User: The target is a PadR family transcriptional regulator from Bacteria candidate phyla.

Target sequence: MHANDNQFTQLRKGLLEFAILSTLAGARQYVADIMNRLTDTPFETSEGTLYPLLSRLKREELVTYDWVESDVGPPRKYYRLTQIGEARLAQMDEYWHYLYTNIEQLGGNDAKDSTR

Starting nanobody, numbered sequentially along the chain: QVQLVESGGRLVQTGGSLRLSCAASGDTASIYLVGWFRQAPGKEREFVAAIGALGDRTYYADSVAGRFTISRDNAKNTVALQMNSLKPEDTAIYYCAAADLRGSSPEFDYWGQGTQVTVSS

Structure prediction before any mutation:
């Protein structure tokens, strides 16, 4: 059924890429680290969703990874943003900030001087 | 329609500094982000830096962080890129670009013609 199939569901789906790229801002992350950072947020997801999405982001050249050797198991992927990914994140971040700021001003605190 | 015109590109020695400028004109009210990209011969265009229209957020590629500073001139619809500690690897055509609220989110919507920066060893 469509109990949660609403405009907010579509909005969150559109923002999941932004959220994942945000976890990589200024830092490299293992998949487990990405999942841990998304836990307890609206973007919490499963490995079944995250792995295909990371594959797509890699094919789109937004992210890349290095193999890192492990003493206790097979090498693990350590993800980071590419140059294209950094540009995409800047766009998404400022788009959200700009829209939020403008909507907040319309929301009617004394519209003039709520600078904080 | 938005027009972007870059200026300031020239030849400079390694270790030198250079300031690029981007003047925006036209229907700029819905521009939310202005940035700089660069393209060296035989390479893909790459992101350098960007500044939000609100002026309170800046973004830098890892390759230029700490060496380049992007800023906005509050008196003139212009954005500047201060480039310090230049390296031969910074040699490229530098493009100003702007993202429009009504445009495609994966791409910047308006692009300048570019200005050549050459860093000699």
């Amino acid at each position: 059924m469509h109990a949660n199939d609403n405009q907010f569901t579509q909005l969150r789906k559109g923002l999941l890429e932004f959220a994942i790229l945000s976890t990589l801002a200024g830092a490299r992350q293992y998949v487990a680290d990405i999942m841990n950072r998304l836990t307890d947020t609206p973007f919490e997801t499963s490995e079944g969703t995250l792995y295909p999405l990371l594959s797509r982001l890699k094919r789109e050249e937004l992210v890349t990874y290095d193999w890192v050797e492990s003493d206790v198991g097979p090498p693990r992927k350590y993800y980071r943003l590419t140059q294209i990914g950094e540009a995409r994140l800047a766009q998404m971040d400022e788009y959200w900030h700009y829209l939020y700021t403008n909507i907040e001003q319309l929301g009617g605190n004394d519209a003039k001087d709520s600078t904080r | 329609q938005v027009q972007l015109v870059e200026s300031g590109g020239r030849l400079v020695q390694t270790g030198g500094s250079l300031r690029l400028s981007c003047a925006a004109s036209g229907d700029t009210a819905s521009i939310y982000l202005v940035g700089w990209f660069r393209q060296a011969p035989g390479k893909e265009r790459e992101f350098v830096a960007a500044i939000g229209a609100l002026g309170d957020r800046t973004y830098y590629a890892d390759s230029v962080a700490g060496r380049f500073t992007i800023s906005r001139d509050n008196a003139k619809n212009t954005v500047a890129l201060q480039m310090n500690s230049l390296k031969p690897e910074d040699t490229a055509i530098y493009y100003c670009a702007a993202a429009d609220l009504r445009g495609s989110s994966p791409e910047f919507d308006y692009w300048g013609q570019g200005t050549q920066v050459t860093v000699s060893s």

Expert: Every structure and effect described here comes from computational prediction, not measurement.

User: How does mutating the nanobody's Tyr32 to Met and Ala53 to Arg change binding?

Expert: It leaves predicted binding about as is. In CDR1, Met32 gives up tyrosine's packing against target Glu94, Tyr95 and Tyr98. In CDR2, Arg53 trades contact with target Tyr98 for a backbone hydrogen bond to Glu94, perhaps compensating. The starting design remains the incumbent, the best so far.

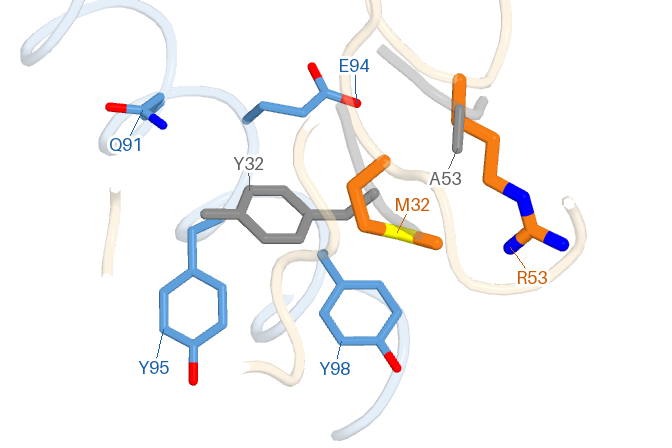
Tyr32 to Met and Ala53 to Arg near target Glu94 and Tyr98, with old side chains gray, new ones orange and target residues blue. Throughout, dashed lines are the polar contacts of just the one model drawn; the description keeps to bonds found in a majority of the models.

User: Estimate whether Tyr32 to Asn with Asp56 to His improves, impairs or maintains binding.

Expert: It likely impairs it severely, and no reliable complex emerges. The nanobody loses Tyr32's ring and the Asp56 carboxylate that hydrogen-bonded to target His97; either could matter.

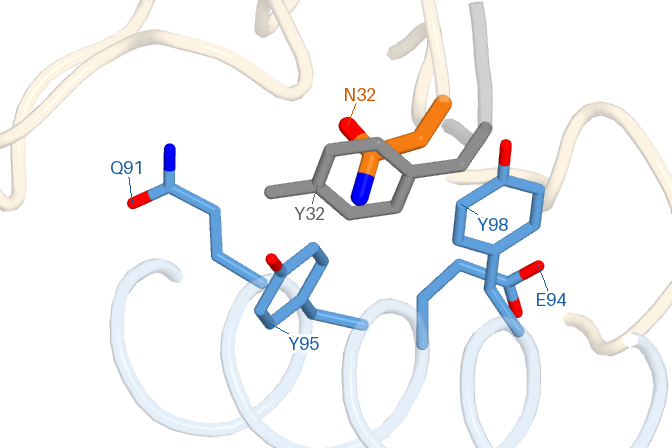
Tyr32 to Asn near target Glu94, Tyr95 and Tyr98.

User: Does the Leu33 to Ile, Pro106 to Trp mutant bind less well than the incumbent?

Expert: No, it is predicted to bind better and becomes the incumbent. Ile33 adds target Ala90 to its contacts with Gln91 and Glu94. In CDR3, proline touched only target Arg88, whereas Trp106 also covers Gln91, Met92 and Tyr95 and makes a backbone hydrogen bond to Arg88. The broad ring plausibly suits this helical surface, though neither mutation is tested alone.

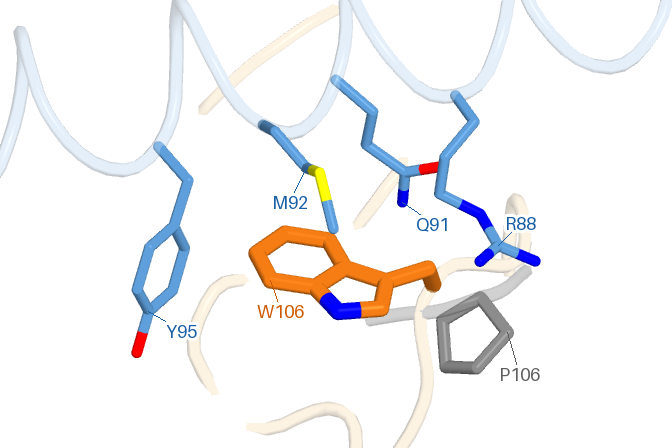
Pro106 to Trp near target Arg88, Gln91, Met92 and Tyr95.

User: Does binding get worse or better with Ala99 to His and Leu101 to Asp?

Expert: Most likely neither, so the incumbent stays. These CDR3 residues form hydrogen bonds, His99 to target Gln91 and Asp101 to target Tyr98. Leucine's packing on target Tyr95 and the nanobody's Tyr32 contacts with Gln91 disappear, possibly cancelling the gain.

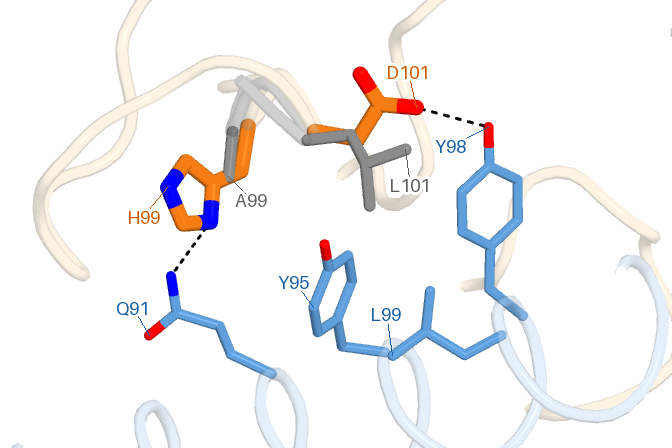
Ala99 to His and Leu101 to Asp near target Gln91, Tyr95 and Tyr98.

User: What do Ile33 to Asn and Trp106 to Glu do to binding?

Expert: They sharply erode predicted binding, leaving the placement uncertain. Both swap a hydrophobic packing residue for a polar one, probably a poor match for target Ala90, Met92 and Tyr95.

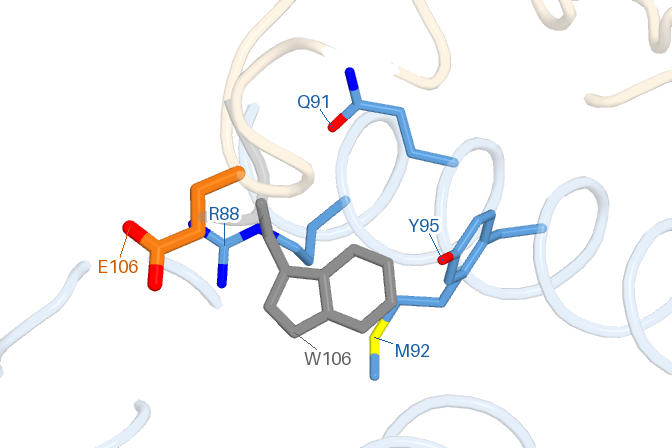
Trp106 to Glu near target Arg88, Met92 and Tyr95.

User: Is Phe108 to Trp likely to improve, impair or maintain binding?

Expert: It likely maintains it, and is not kept. This CDR3 position still packs against target Gln91 and now hydrogen-bonds to it. Meanwhile, a backbone bond to Gln91 merely shifts from the nanobody's Glu107 to Trp106.

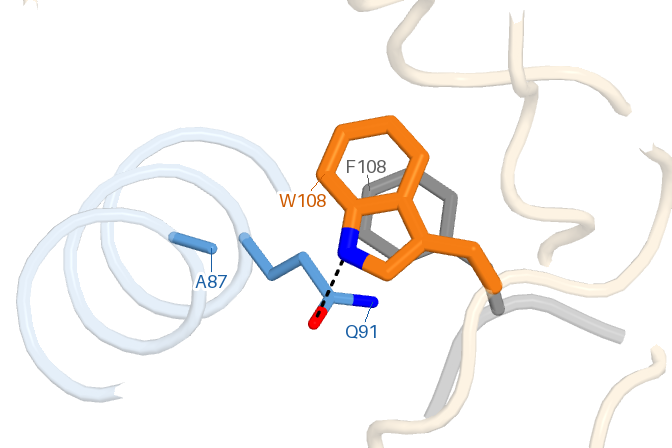
Phe108 to Trp near target Ala87 and Gln91.

User: Is the Tyr59 to Ile, Trp106 to Tyr mutant a weaker binder than the incumbent?

Expert: Yes, it is predicted to be far weaker, with no dependable binding mode. Tyr59, in CDR2, lay against target Ala90 and hydrogen-bonded to Asp93 and Glu94, bonds that isoleucine's side chain cannot make. The smaller ring at 106 may also cost something.

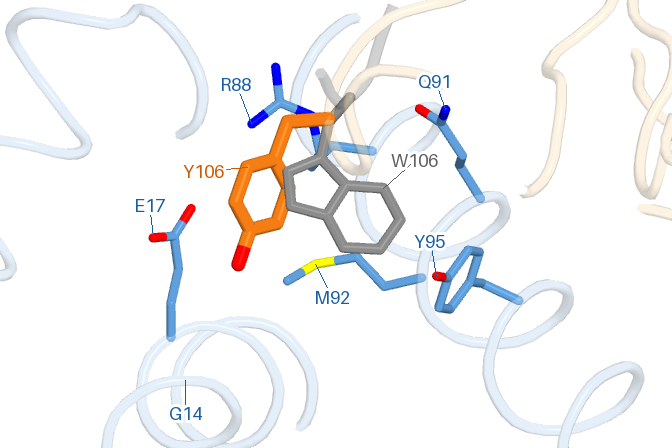
Trp106 to Tyr near target Arg88, Gln91, Met92 and Tyr95.

User: Worse or better with Gly52 to Val and Leu101 to Glu?

Expert: Much worse, most likely, and the complex cannot be modelled with confidence. Gly52, in CDR2, just grazes target Glu94 and may lack room for valine. Glu101 puts a charge by target Tyr95 and Tyr98, although aspartate was tolerated there alongside His99.

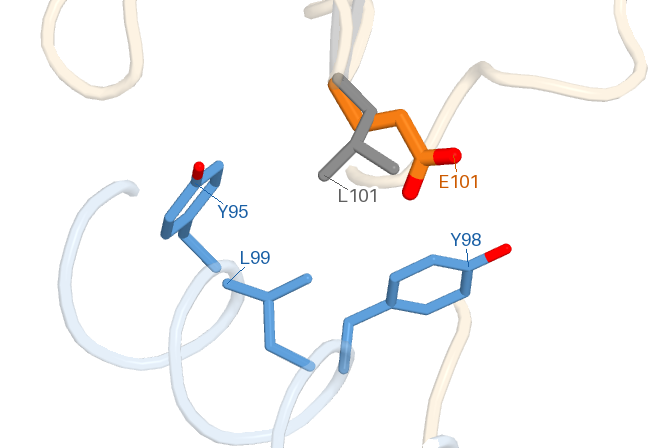
Leu101 to Glu, overlaid on the incumbent's pose, near target Tyr95 and Tyr98.

User: Explain how Arg57 to Ser changes binding.

Expert: It erodes predicted binding. This CDR2 arginine formed a salt bridge with target Asp93 and rested against His97. Short, neutral serine only brushes target Glu94, and the nanobody's Asp56 loses His97 too. Reach and positive charge appear useful at this acidic patch.

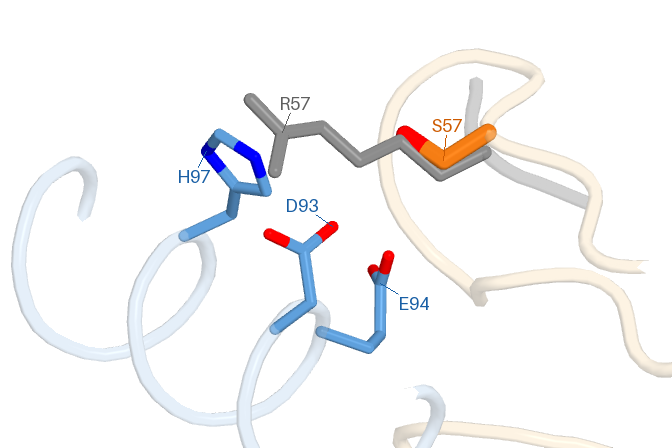
Arg57 to Ser near target Asp93, Glu94 and His97.

User: Do Gly52 to Tyr and Trp106 to Leu improve, impair or maintain binding?

Expert: They likely impair it greatly, with no convincing arrangement. Tyrosine may crowd target Glu94, while leucine offers less surface than tryptophan to the target patch from Arg88 to Tyr95.

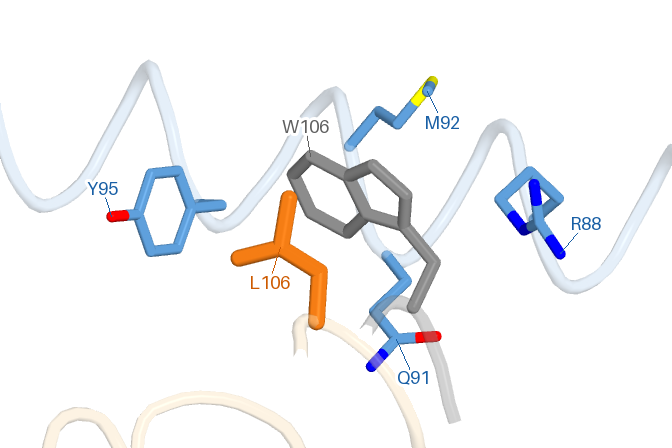
Trp106 to Leu, overlaid on the incumbent's pose, near target Arg88, Met92 and Tyr95.

User: Does the Ala53 to Trp, Phe108 to Trp mutant bind less well?

Expert: No, better in the prediction, making it the incumbent. Trp108 again hydrogen-bonds to target Gln91, but that mutation alone changed little, so Trp53 seems to contribute. Oddly, it loses alanine's contact with target Tyr98 and has no lasting contact of its own. Its effect may be indirect: the nanobody's Arg57 now forms a salt bridge with target Glu94, and its Asp56 no longer sits near that like charge.

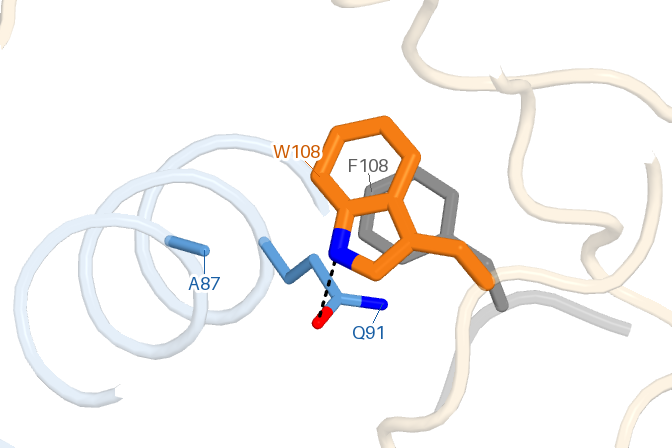
Phe108 to Trp near target Ala87 and Gln91.

User: Does binding get worse or better with Ile33 to Pro and Arg57 to Lys?

Expert: Far worse, most likely. Pro33 keeps isoleucine's contacts, but neighboring Tyr32 loses target Gln91, Glu94 and Tyr95, perhaps because proline reshapes CDR1. Lys57 pairs with target Asp93 and gives up arginine's hold on Glu94 and His97.

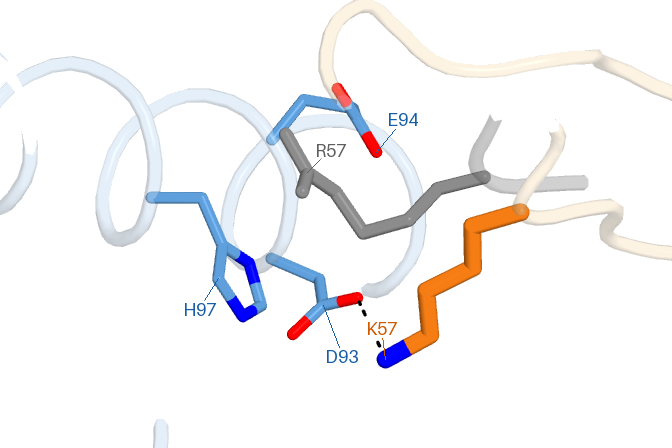
Arg57 to Lys near target Asp93, Glu94 and His97.

User: How do Tyr59 to Gly and Trp106 to Phe affect binding?

Expert: They greatly erode predicted binding. Phe106 covers the same target residues as tryptophan, though without the backbone bond to Gln91. Gly59 loses all of tyrosine's contacts, and the nanobody's Arg57 lets go of target Glu94, making position 59 the likelier cause.

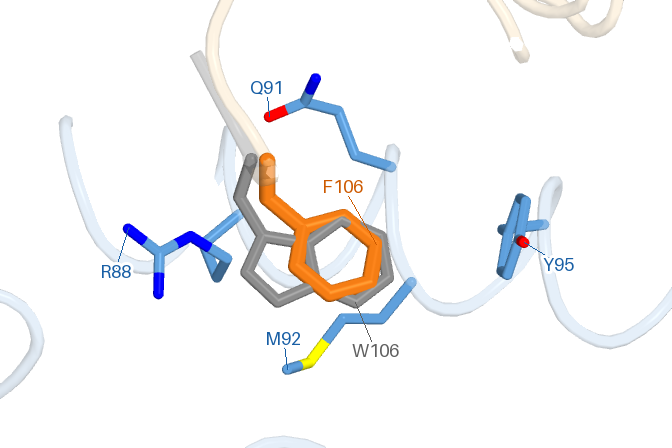
Trp106 to Phe near target Arg88, Gln91, Met92 and Tyr95.

User: Estimate the effect of Tyr59 to Ser with Trp106 to Arg.

Expert: It likely impairs binding badly. Ser59 keeps a hydroxyl but seems too short to reach target Asp93 and Glu94. Arg106 abandons tryptophan's broad packing and hardly meets target Arg88, a like charge.

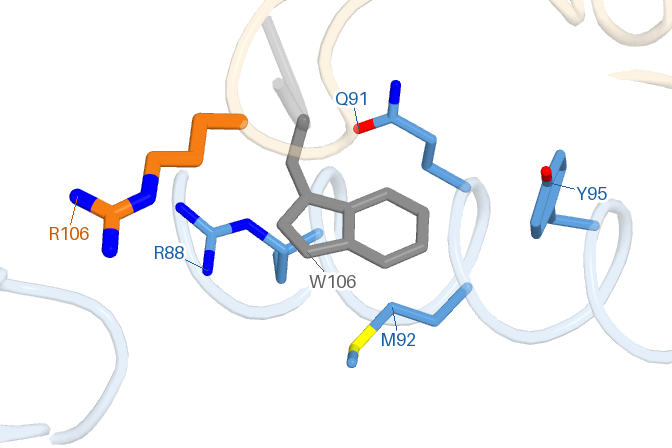
Trp106 to Arg near target Arg88, Gln91, Met92 and Tyr95.

User: Does the Gly52 to Arg, Arg57 to Gln mutant bind less well than the incumbent?

Expert: Yes, far less well in the prediction, which finds no trustworthy fit. Neutral Gln57 cannot keep the salt bridge to target Glu94, and the arginine at 52 may be too bulky to take over.

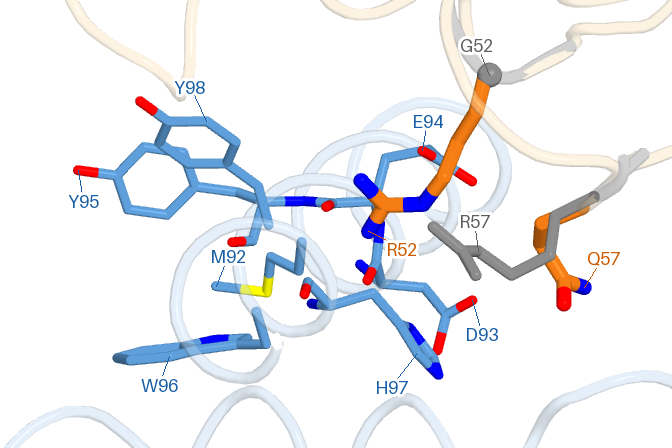
Gly52 to Arg and Arg57 to Gln, overlaid on the incumbent's pose, near target Asp93, Glu94 and His97.

User: Worse or better with Tyr59 to Arg and Glu107 to Ser?

Expert: Worse, most likely. Despite its charge, Arg59 lies against target Leu89 and Ala90 and loses tyrosine's bonds to Asp93 and Glu94. In CDR3, Ser107 gains a backbone hydrogen bond to target Gln91, apparently too little to compensate.

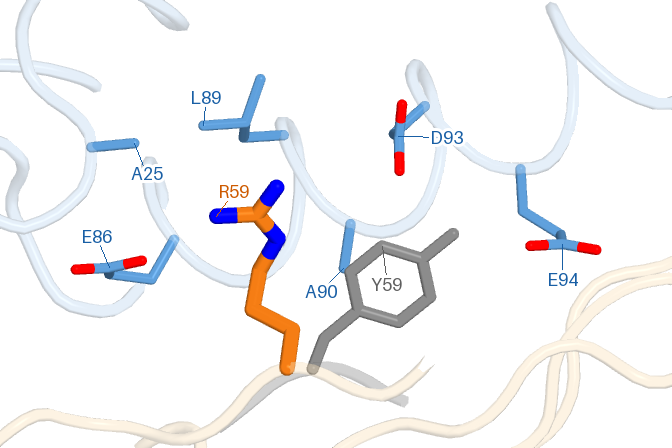
Tyr59 to Arg near target Leu89, Ala90, Asp93 and Glu94.

User: What do Gly52 to Ser and Tyr59 to Asn do to binding?

Expert: They strongly erode predicted binding. Ser52 presses against target Glu94, while Asn59 retains only Ala90 from tyrosine's contacts. Backbone bonds from the nanobody's Asp62 to target Glu86 and from Trp106 to target Gln91 also vanish, suggesting wider disruption.

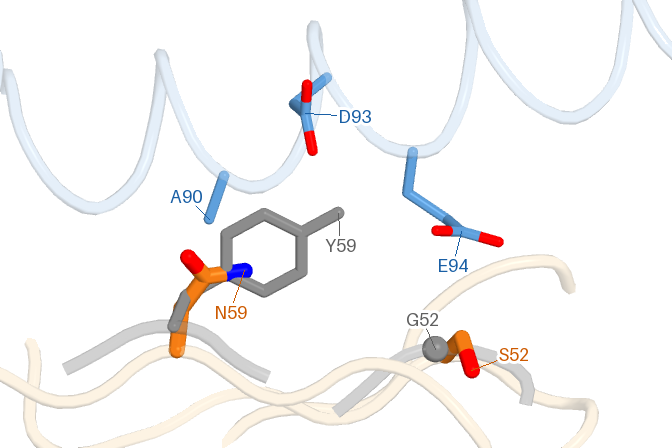
Gly52 to Ser and Tyr59 to Asn near target Ala90, Asp93 and Glu94.

User: Does Leu101 to Ala improve, impair or maintain binding?

Expert: It likely improves it, and this mutant becomes the incumbent. Alanine loses target Tyr95 but keeps Tyr98, and the nanobody's Tyr32 regains its packing on Tyr98. The smaller side chain may let those rings settle together.

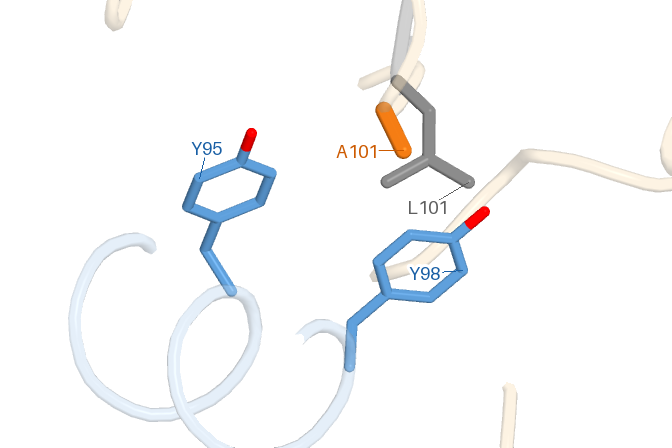
Leu101 to Ala near target Tyr95 and Tyr98.

User: Does the Gly52 to Thr mutant bind less well?

Expert: Yes, it is predicted to bind far less well. Threonine packs against target Glu94, which glycine only skimmed. The nanobody's Arg57 switches from Glu94 to target Asp93, and its Leu54 loses target Tyr98. This single mutation suggests that a side chain here disturbs CDR2, consistent with every other mutant at 52.

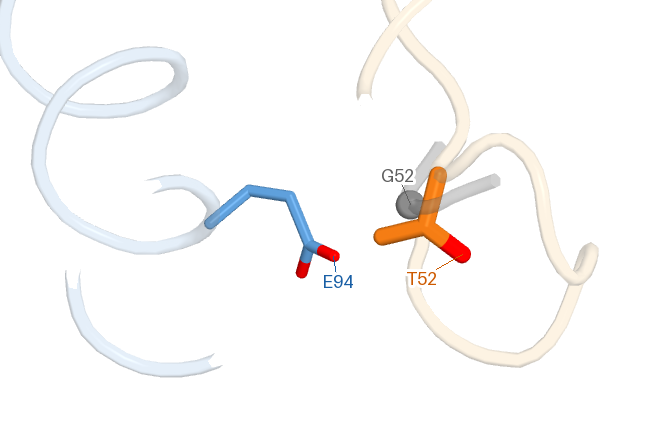
Gly52 to Thr beside target Glu94.

User: Which design is best overall?

Expert: The one combining Leu33 to Ile, Ala53 to Trp, Leu101 to Ala, Pro106 to Trp and Phe108 to Trp. It is predicted to bind far better than the start, with a confidently modelled interface.

Final sequence: QVQLVESGGRLVQTGGSLRLSCAASGDTASIYIVGWFRQAPGKEREFVAAIGWLGDRTYYADSVAGRFTISRDNAKNTVALQMNSLKPEDTAIYYCAAADARGSSWEWDYWGQGTQVTVSS

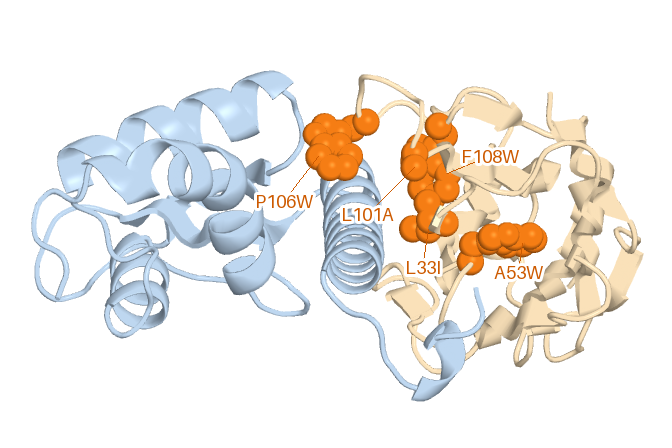
The final complex, with the target pale blue, the nanobody pale orange and mutated side chains as orange spheres.

User: What does this target want from a binder?

Expert: The predictions favor covering its helical face from Gln83 to Tyr98. The nanobody's framework Phe37 and Phe47 rest on target Ala87. Hydrophobic Ile33 and aromatic Tyr32 pack around target Gln91 and Glu94, while a large ring at 106 spans Arg88 to Tyr95. The target's acidic Asp93 and Glu94 are best met by Tyr59, which both packs and hydrogen-bonds, and by long, positive Arg57.

The predictions also favor glycine at 52, a small residue at 101, and tryptophans together at 53 and 108. They disfavor adding a side chain at 52, replacing Tyr59 or Arg57 and, less certainly because those mutations came in pairs, putting proline or asparagine at 33 or a charge at 106.